Q: What surface of the target does this binder cover?

A: A mostly helical face of a HEPN domain-containing protein from a Chthoniobacterales bacterium, along with a neighbouring loop. Nonpolar and aromatic side chains lie among charged ones there, and a 63-residue minibinder meets them with its second and third helices and the loop between.

Q: These are the sequences.

Target: MKGNRDAARAWLAKGESDLAAAHLCINADIALDAAWFHCQQAVEKFLKAWLVARETQFPFVHDLGKLVSLCAGSDTHFERLRPEALALTPFAVQVRYSAEFWPTGSDANLALQAAKTIQQVVKERWPVS

Starting binder: PSKAARYIDRRFKDPMLAPILRLLAKYLKKGLKHDPEAAEKIRNALKQLITPEELAEIERLNQ

Here is the predicted structure of the unmutated complex.
């Protein structure tokens, strides 16, 4: 129980570090592809943090829709986050490897807001101890 | 705004959902043009959010 809480808090902290990096890039209007990648990484870590705190095992997945489904299995409040998690799909894999995908500031800001919404729900729904 | 974006705005009144659908439709179109694997992932994301009929209309309007 204590070890799971420490691990869960570590996942949460790593996700918040990714979110801070994204926020700085977006505010400076630079490296918007990297910013959106950090938003995707933040969300993955926030959802995993919640699953670890719930002691729910999860496979090695980067699929944010699957992570939402796993969280919703224990707390149906998470199902409403599916659109936000899936908003990050374009930059989860393909943008890092494709010169054809160039995010705008508007795109990156939508990703940032999606990540912040998920952070808020994860923290609000944090398993009490 | 694109034809798909206008359709999305008419069809979906949820202020959280519509911007996300516009984003996914935008990158679906770019993916179909430049990166079929990205397009397939984006299509699969859309399948989780909207009906097959709505997806077919978005794809038609993206042509």
């Amino acid at each position: 129980m204590k070890g799971n809480r420490d691990a869960a808090r570590a996942w949460l902290a790593k996700g918040e570090s990714d979110l801070a990096a994204a926020h700085l890039c977006i505010n400076a209007d630079i490296a918007l592809d990297a910013a959106w990648f950090h938003c995707q990484q933040a969300v993955e870590k926030f959802l995993k943090a919640w699953l670890v705190a719930r002691e729910t095992q999860f496979p090695f997945v980067h699929d944010l829709g699957k992570l939402v489904s796993l969280c919703a299995g224990s707390d149906t409040h998470f199902e409403r986050l599916r659109p936000e998690a899936l908003a990050l799909t374009p930059f989860a894999v393909q943008v890092r490897y494709s010169a054809e995908f160039w995010p705008t500031g508007s795109d990156a800001n939508l990703a940032l807001q999606a990540a912040k919404t998920i952070q808020q729900v994860v923290k609000e729904r944090w398993p009490v101890s | 705004p694109s034809k798909a974006a206008r359709y999305i705005d008419r069809r979906f009144k949820d202020p959280m959902l519509a911007p996300i659908l516009r984003l996914l439709a935008k990158y679906l179109k770019k993916g179909l043009k430049h990166d079929p694997e990205a397009a397939e992932k984006i299509r699969n994301a859309l399948k989780q959010l909207i009906t097959p009929e709505e997806l077919a209309e978005i794809e038609r309007l993206n042509q």

Where do the structures and outcomes come from?

A: All are computed rather than measured, with each mutation's effect inferred from how a structure prediction rates the interface. Each variant is built on and compared with the current lead, which at first is the starting binder.

Q: What does Leu24→Ile do in the binder's second helix?

A: The mutation is computed to be unfavorable. Leu24 rests against the target's Pro90, whereas the isoleucine variant has no reliably predicted placement. Branching closer to the backbone may suit this spot or the helix less well, but there are no new contacts to check that against.

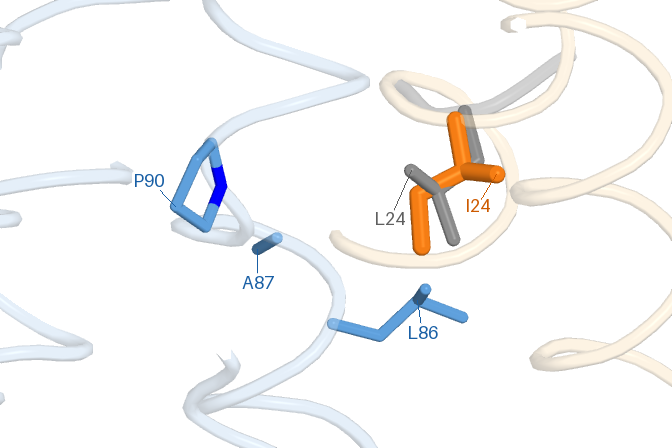
Leu24→Ile near the target's Leu86, Ala87 and Pro90, with the old side chain gray, the new one orange and target residues blue. Throughout, dashed lines are the polar contacts of just the one model drawn; only those that persist from model to model count as bonds in the text.

Q: And Lys41→Val, in the third helix?

A: The modelled interaction gets much stronger, and this variant becomes the current lead. Lys41 only grazes the target's Thr89 and Gln94, and valine just brushes Thr89. Elsewhere, the binder's Lys30 gains a hydrogen bond to the backbone of the target's Glu100. Removing a long, charged side chain may let the helix settle better, though the local contacts hardly explain so large a gain.

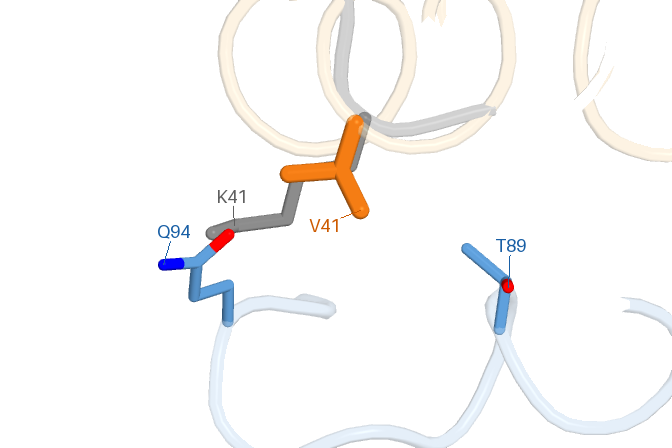
Lys41→Val beside the target's Thr89 and Gln94.

Q: How does Leu17→Val fare in the second helix?

A: It is computed to be about neutral, so the lead keeps leucine. Both side chains lie against the target's Pro83, suggesting that a shorter nonpolar group can serve that contact.

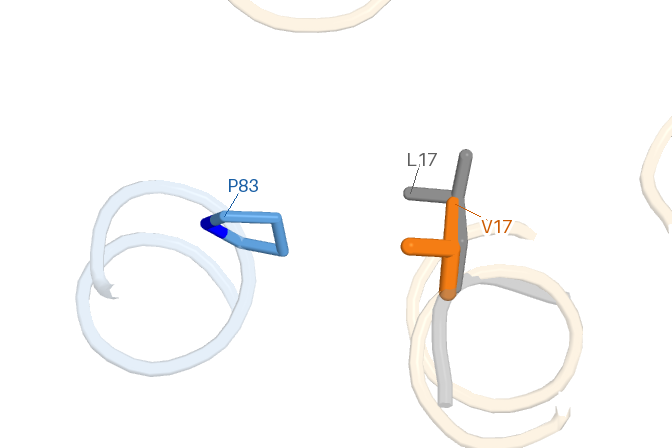
Leu17→Val next to the target's Pro83.

Q: What about Ile20→Val, Tyr27→Glu and Asp35→Leu together?

A: The modelled interaction gets much weaker, and the set is dropped. The binder's Tyr27 touches the target's Trp36, Pro90 and Phe101 and hydrogen-bonds to Asp107. Glutamate keeps Pro90 and finds a hydrogen bond to Gln94, but loses the aromatic neighbours and brings negative charge close to Asp107.

Val20 loses the target's Glu84, Leu35 trades a salt bridge with the target's Arg96 for contact with Tyr97, and the binder shifts position. Charge repulsion is a plausible cause, but this variant cannot separate the mutations.

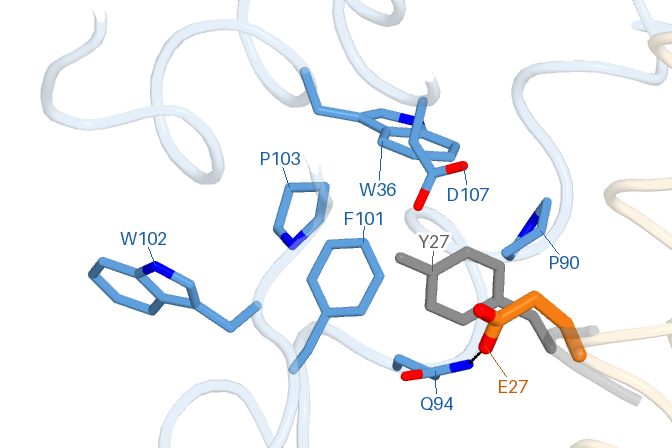
Tyr27→Glu among the target's Trp36, Pro90, Gln94, Phe101 and Asp107.

Q: What happens with Leu49→Phe in the third helix?

A: It is computed to be strongly unfavorable. Leu49 nestles against the target's Arg82, Pro83 and Leu86, and with phenylalanine the complex can no longer be predicted with confidence. A rigid ring may be too bulky for that space.

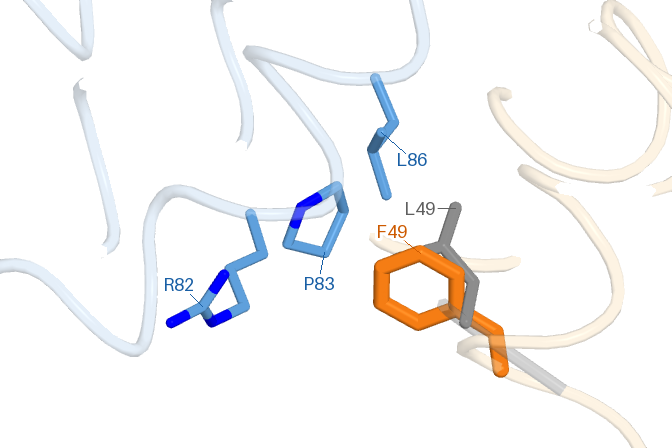
Leu49→Phe by the target's Arg82, Pro83 and Leu86.

Q: And Glu37→Asp, early in that helix?

A: The modelled interaction is essentially unchanged, and glutamate stays. Glu37 forms a salt bridge with the target's Arg96, while the shorter aspartate keeps the charge but makes no lasting contact. That particular bridge appears dispensable.

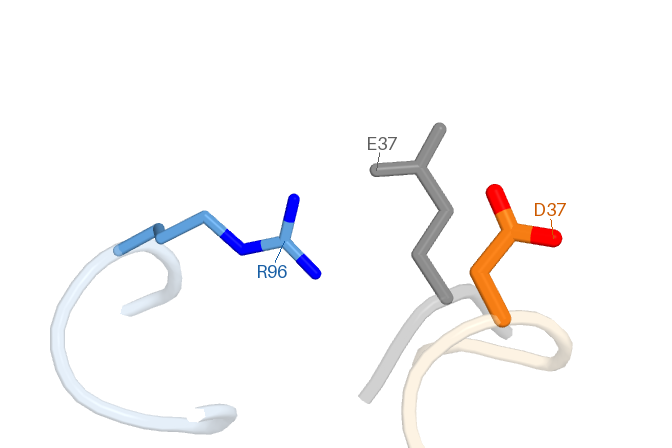
Glu37→Asp near the target's Arg96.

Q: What comes of Pro19→Lys in the second helix?

A: This mutation is computed to be favorable and joins Val41 in the current lead. Lysine touches the target's Leu110, as proline does. The binder's Met16 now also reaches Leu110, Gln113 and Ala114, while its Lys30 loses the hydrogen bond to Glu100. Proline constrains the backbone, so replacing it may let this end of the helix lie closer to the target.

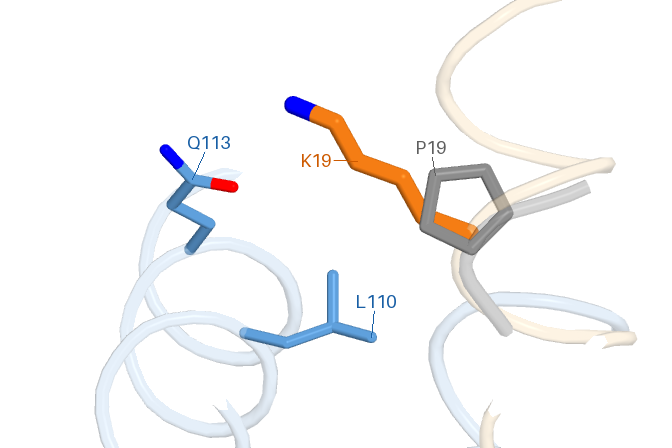
Pro19→Lys beside the target's Leu110 and Gln113.

Q: How about combining Leu23→Ile, Gly31→Ala and Ala38→Leu?

A: Together they are computed to make little difference, and none is carried forward. Ile23 keeps the target's Trp36, Asp107 and Leu110 but loses Ala87. Ala31 reaches the target's Phe101, where glycine has no steady partner, and Leu38 switches from Val93 to Phe101 too. The binder's Tyr27 adds contact with Phe91, and its Lys30 regains the bond to Glu100. Gains and losses may cancel, or each may be small.

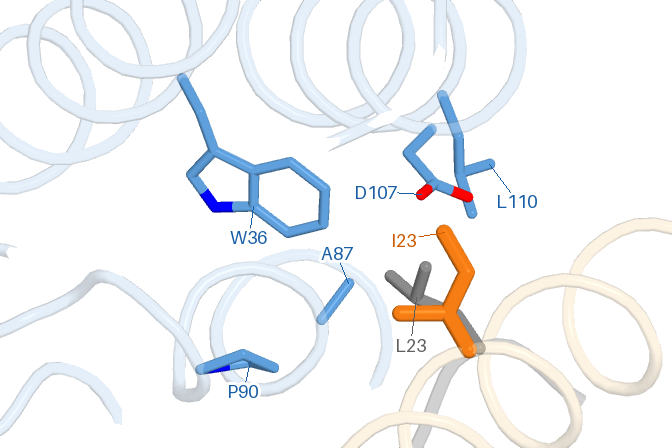
Leu23→Ile among the target's Trp36, Ala87, Pro90, Asp107 and Leu110.

Q: What does Leu17→Phe do?

A: The modelled interaction stays about level, so leucine remains. Phenylalanine meets the target's Pro83 just as leucine and valine do. This binder position seems to accept nonpolar side chains of quite different sizes.

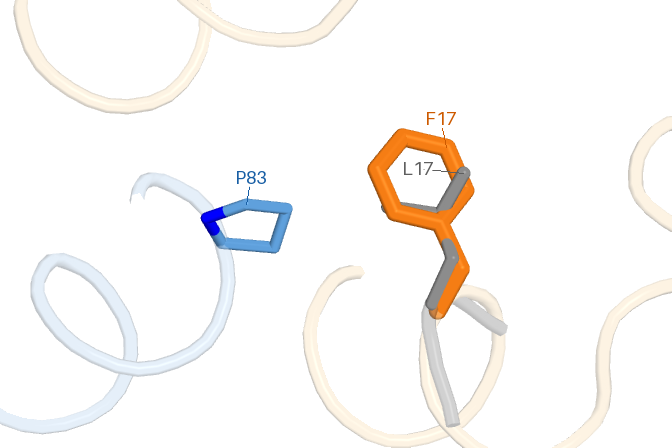
Leu17→Phe next to the target's Pro83.

Q: And Tyr27→Leu, in the second helix?

A: The modelled interaction weakens sharply. Leucine touches the target's Phe91 and Phe101, but gives up Trp36, Pro90 and the hydrogen bond to Asp107. Being nonpolar is apparently not enough here. Tyrosine offers a broad ring and a hydroxyl able to donate a hydrogen bond, a pairing that both leucine and glutamate lack.

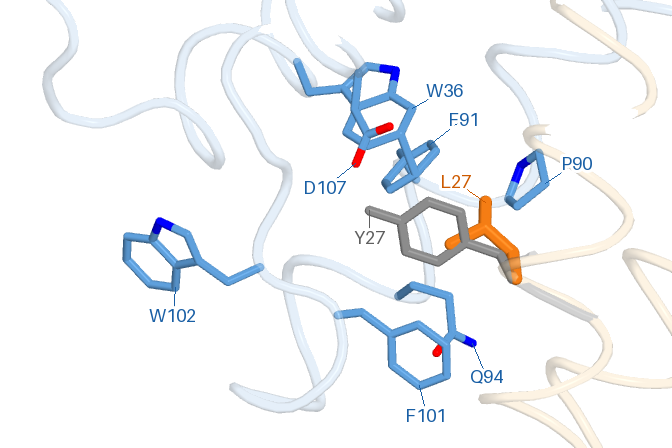
Tyr27→Leu among the target's Trp36, Pro90, Phe91, Phe101 and Asp107.

Q: How does Leu23→Phe turn out, one helical turn earlier?

A: It is computed to be very unfavorable. The ring keeps the target's Trp36, Asp107 and Leu110 and exchanges Ala87 for Phe91. Meanwhile, the binder's Lys19 and Ile20 both lose Leu110. Since the isoleucine variant also loses Ala87 without overall cost, the likelier problem is bulk prying this stretch of helix away.

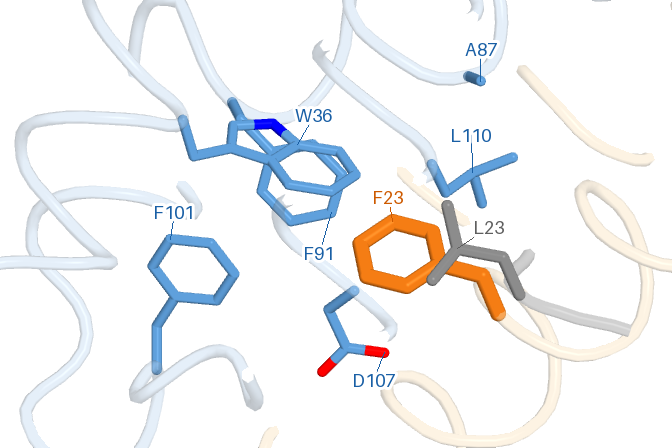
Leu23→Phe among the target's Trp36, Ala87, Phe91, Asp107 and Leu110.

Q: What about Leu49→Trp?

A: The modelled interaction becomes far weaker. Leucine's fit against the target's Arg82, Pro83 and Leu86 gives way to an uncertain placement of the binder. As with phenylalanine, crowding is a reasonable guess.

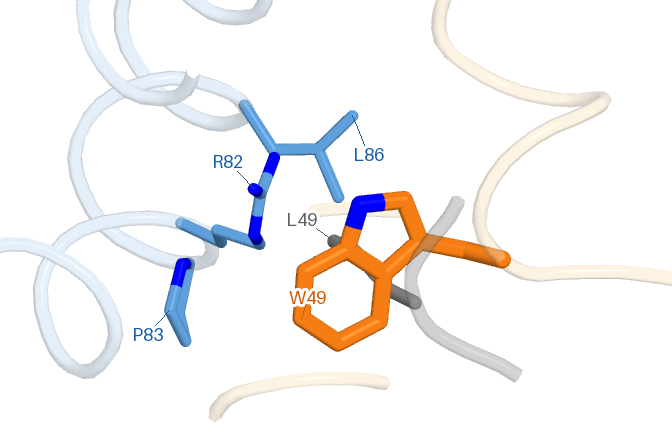
Leu49→Trp by the target's Arg82, Pro83 and Leu86.

Q: What is the effect of Lys26→Asn in the second helix?

A: It is computed to be roughly neutral, and the lead retains lysine. Lys26 forms a salt bridge with the target's Asp107, while asparagine has no consistent partner. Salt bridges exposed to water often contribute little, which may be the case here.

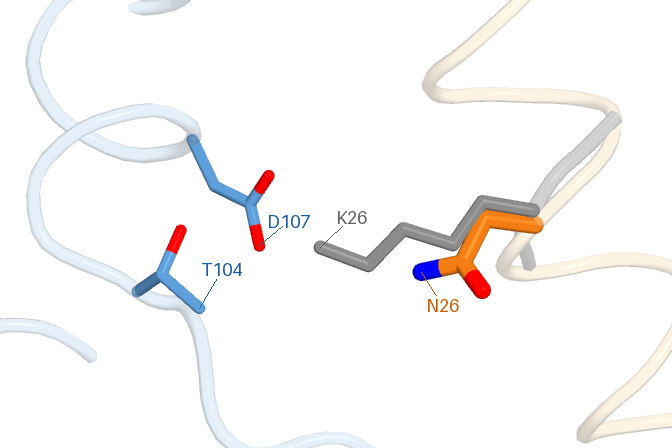
Lys26→Asn near the target's Thr104 and Asp107.

Q: And Lys30→Glu, Gln48→Asp and Leu49→Ile in one variant?

A: The combination is computed to be highly unfavorable. At binder position 30, neither side chain holds a steady contact in this comparison. Gln48 hydrogen-bonds to the target's Arg82 and leans on Leu86, but the shorter aspartate only skims them, despite a charge that complements arginine. Ile49 keeps Pro83 and Leu86 and loses Arg82. A looser hold around Arg82 may be responsible, though no single mutation can be blamed.

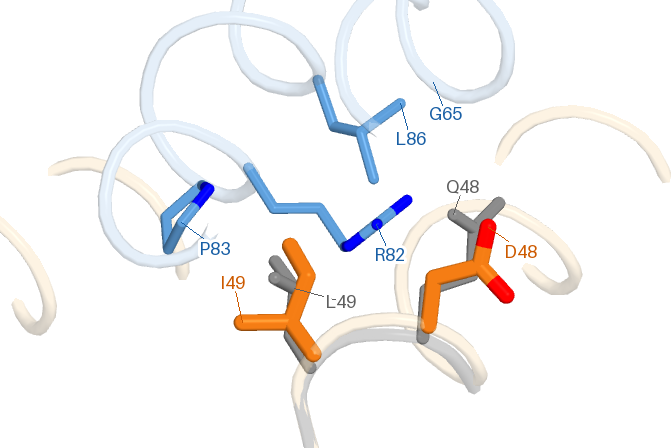
Leu49→Ile and Gln48→Asp near the target's Arg82, Pro83 and Leu86.

Q: What does Asp35→Ser do in the binder's loop?

A: The modelled interaction hardly changes, so the mutation is not kept. In the current lead Asp35 lies against the target's Tyr97, and serine makes no persistent contact. Aspartate seems to contribute little there.

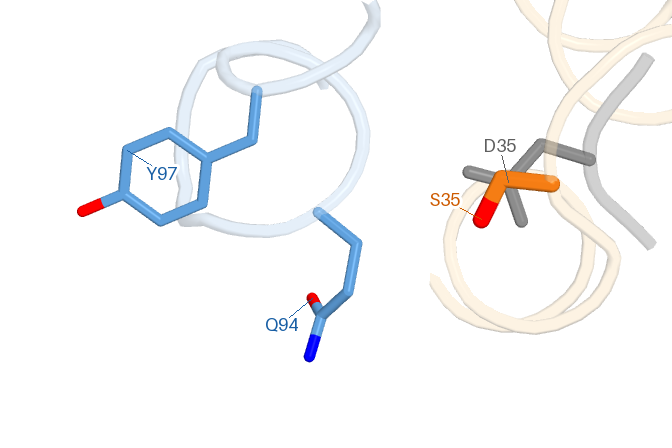
Asp35→Ser near the target's Gln94 and Tyr97.

Q: How do Leu23→Met, Gly31→Ala and Asp35→Pro fare together?

A: The modelled interaction gets stronger, and all three enter the current lead. Met23 keeps the target's Ala87, Asp107 and Leu110 while trading Trp36 for Pro90. Ala31 adds contact with Phe101, Pro35 stays against Tyr97, and the binder's His34 now reaches Tyr97 as well.

Flexible methionine may adapt to the surface, while alanine and proline may steady the helix end and loop. The credit belongs to the set, and Ala31 also appears in an earlier variant with no net gain.

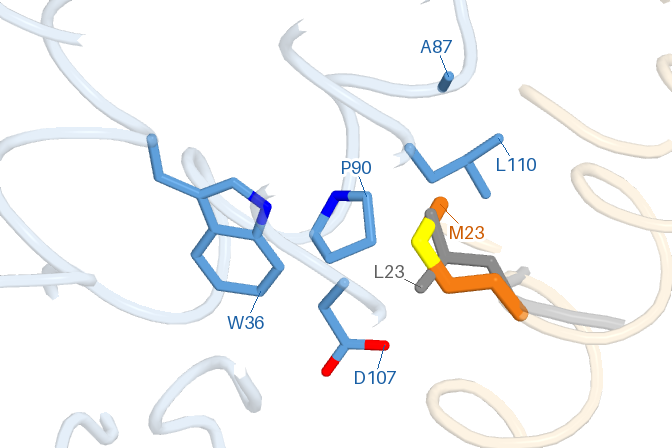
Leu23→Met among the target's Trp36, Ala87, Pro90, Asp107 and Leu110.

Q: What does Leu49→Trp do in this new lead?

A: It is again computed to be strongly unfavorable. Leucine still sits against the target's Arg82, Pro83 and Leu86, and tryptophan again leaves no dependable model of the complex. The changes elsewhere do not appear to make room for it.

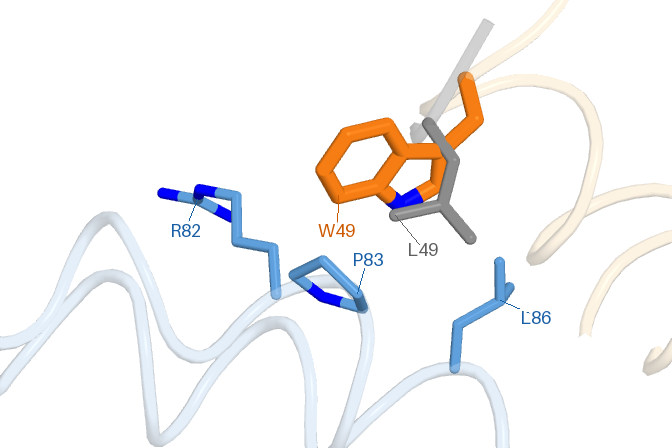
Leu49→Trp with the target's Arg82, Pro83 and Leu86.

Q: And Ile42→Arg, in the third helix?

A: The modelled interaction is much weaker. Ile42 makes a nonpolar contact with the target's Val93, whereas arginine merely grazes Pro90. The binder's Met23 and Leu24 both lose Pro90, and its Met16 loses Glu84, although Met23 picks up Trp36 and Val41 picks up Thr89. A long, charged side chain probably disturbs how both helices sit on this nonpolar patch.

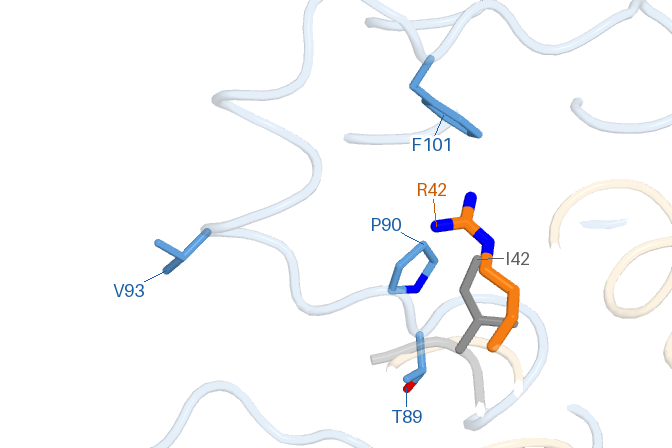
Ile42→Arg near the target's Thr89, Pro90, Val93 and Phe101.

Q: What happens with Glu37→Ser?

A: This mutation is computed to be unfavorable by a wide margin. In this lead Glu37 only brushes the target's Arg96, and serine brushes Tyr97 instead, which explains little. Nearby, however, the binder's Ala31 loses Phe101 and its His34 loses Tyr97 and Glu100. Since aspartate is tolerated in an earlier lead, negative charge may help position the loop even without a firm salt bridge.

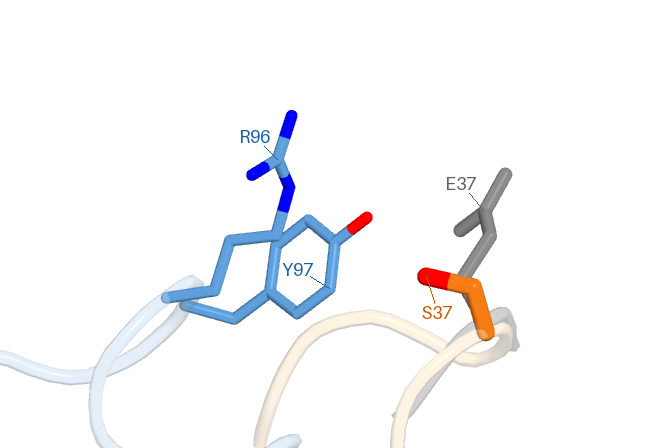
Glu37→Ser near the target's Arg96 and Tyr97.

Q: Which design comes out best overall?

A: The one carrying Pro19→Lys, Leu23→Met, Gly31→Ala, Asp35→Pro and Lys41→Val. Its modelled interaction is much stronger than the starting binder's, and its interface is predicted with confidence.

Final binder: PSKAARYIDRRFKDPMLAKILRMLAKYLKKALKHPPEAAEVIRNALKQLITPEELAEIERLNQ

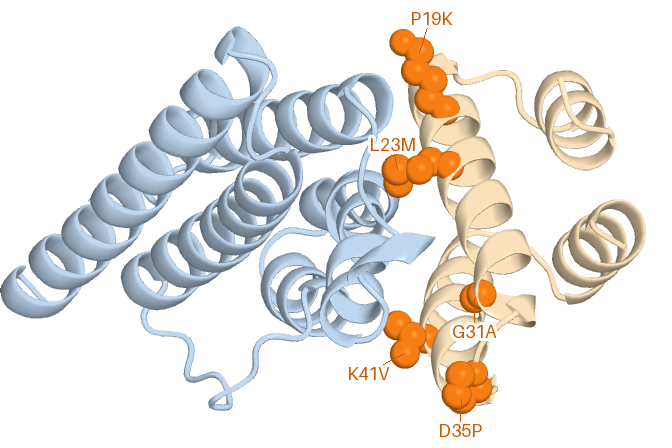
The whole final complex, with the target pale blue, the binder pale orange and side chains that differ from the start as orange spheres.

Q: So what does this target want from a binder?

A: The predictions favor a closely fitted nonpolar core. At binder position 27 they favor tyrosine, spanning the target's Trp36, Pro90 and Phe101 and hydrogen-bonding to Asp107. Around it they favor methionine or leucine at 23, leucine at 24 against Pro90, and isoleucine at 42 against Val93. Leucine at 49 covers Arg82, Pro83 and Leu86, with support from the binder's Gln48, while its Met16 and Ile20 extend the interface over the target's Leu110.

Toward the edges, they favor valine over lysine at binder position 41, lysine over proline at 19, and an acidic residue at 37. Ala31 and Pro35 are favored as a set with Met23. Position 17 accepts varied nonpolar side chains, and the salt bridge from 26 looks optional. The predictions argue against aromatic rings at 23 or 49, isoleucine at 24, arginine at 42, serine at 37, and giving up the tyrosine at 27.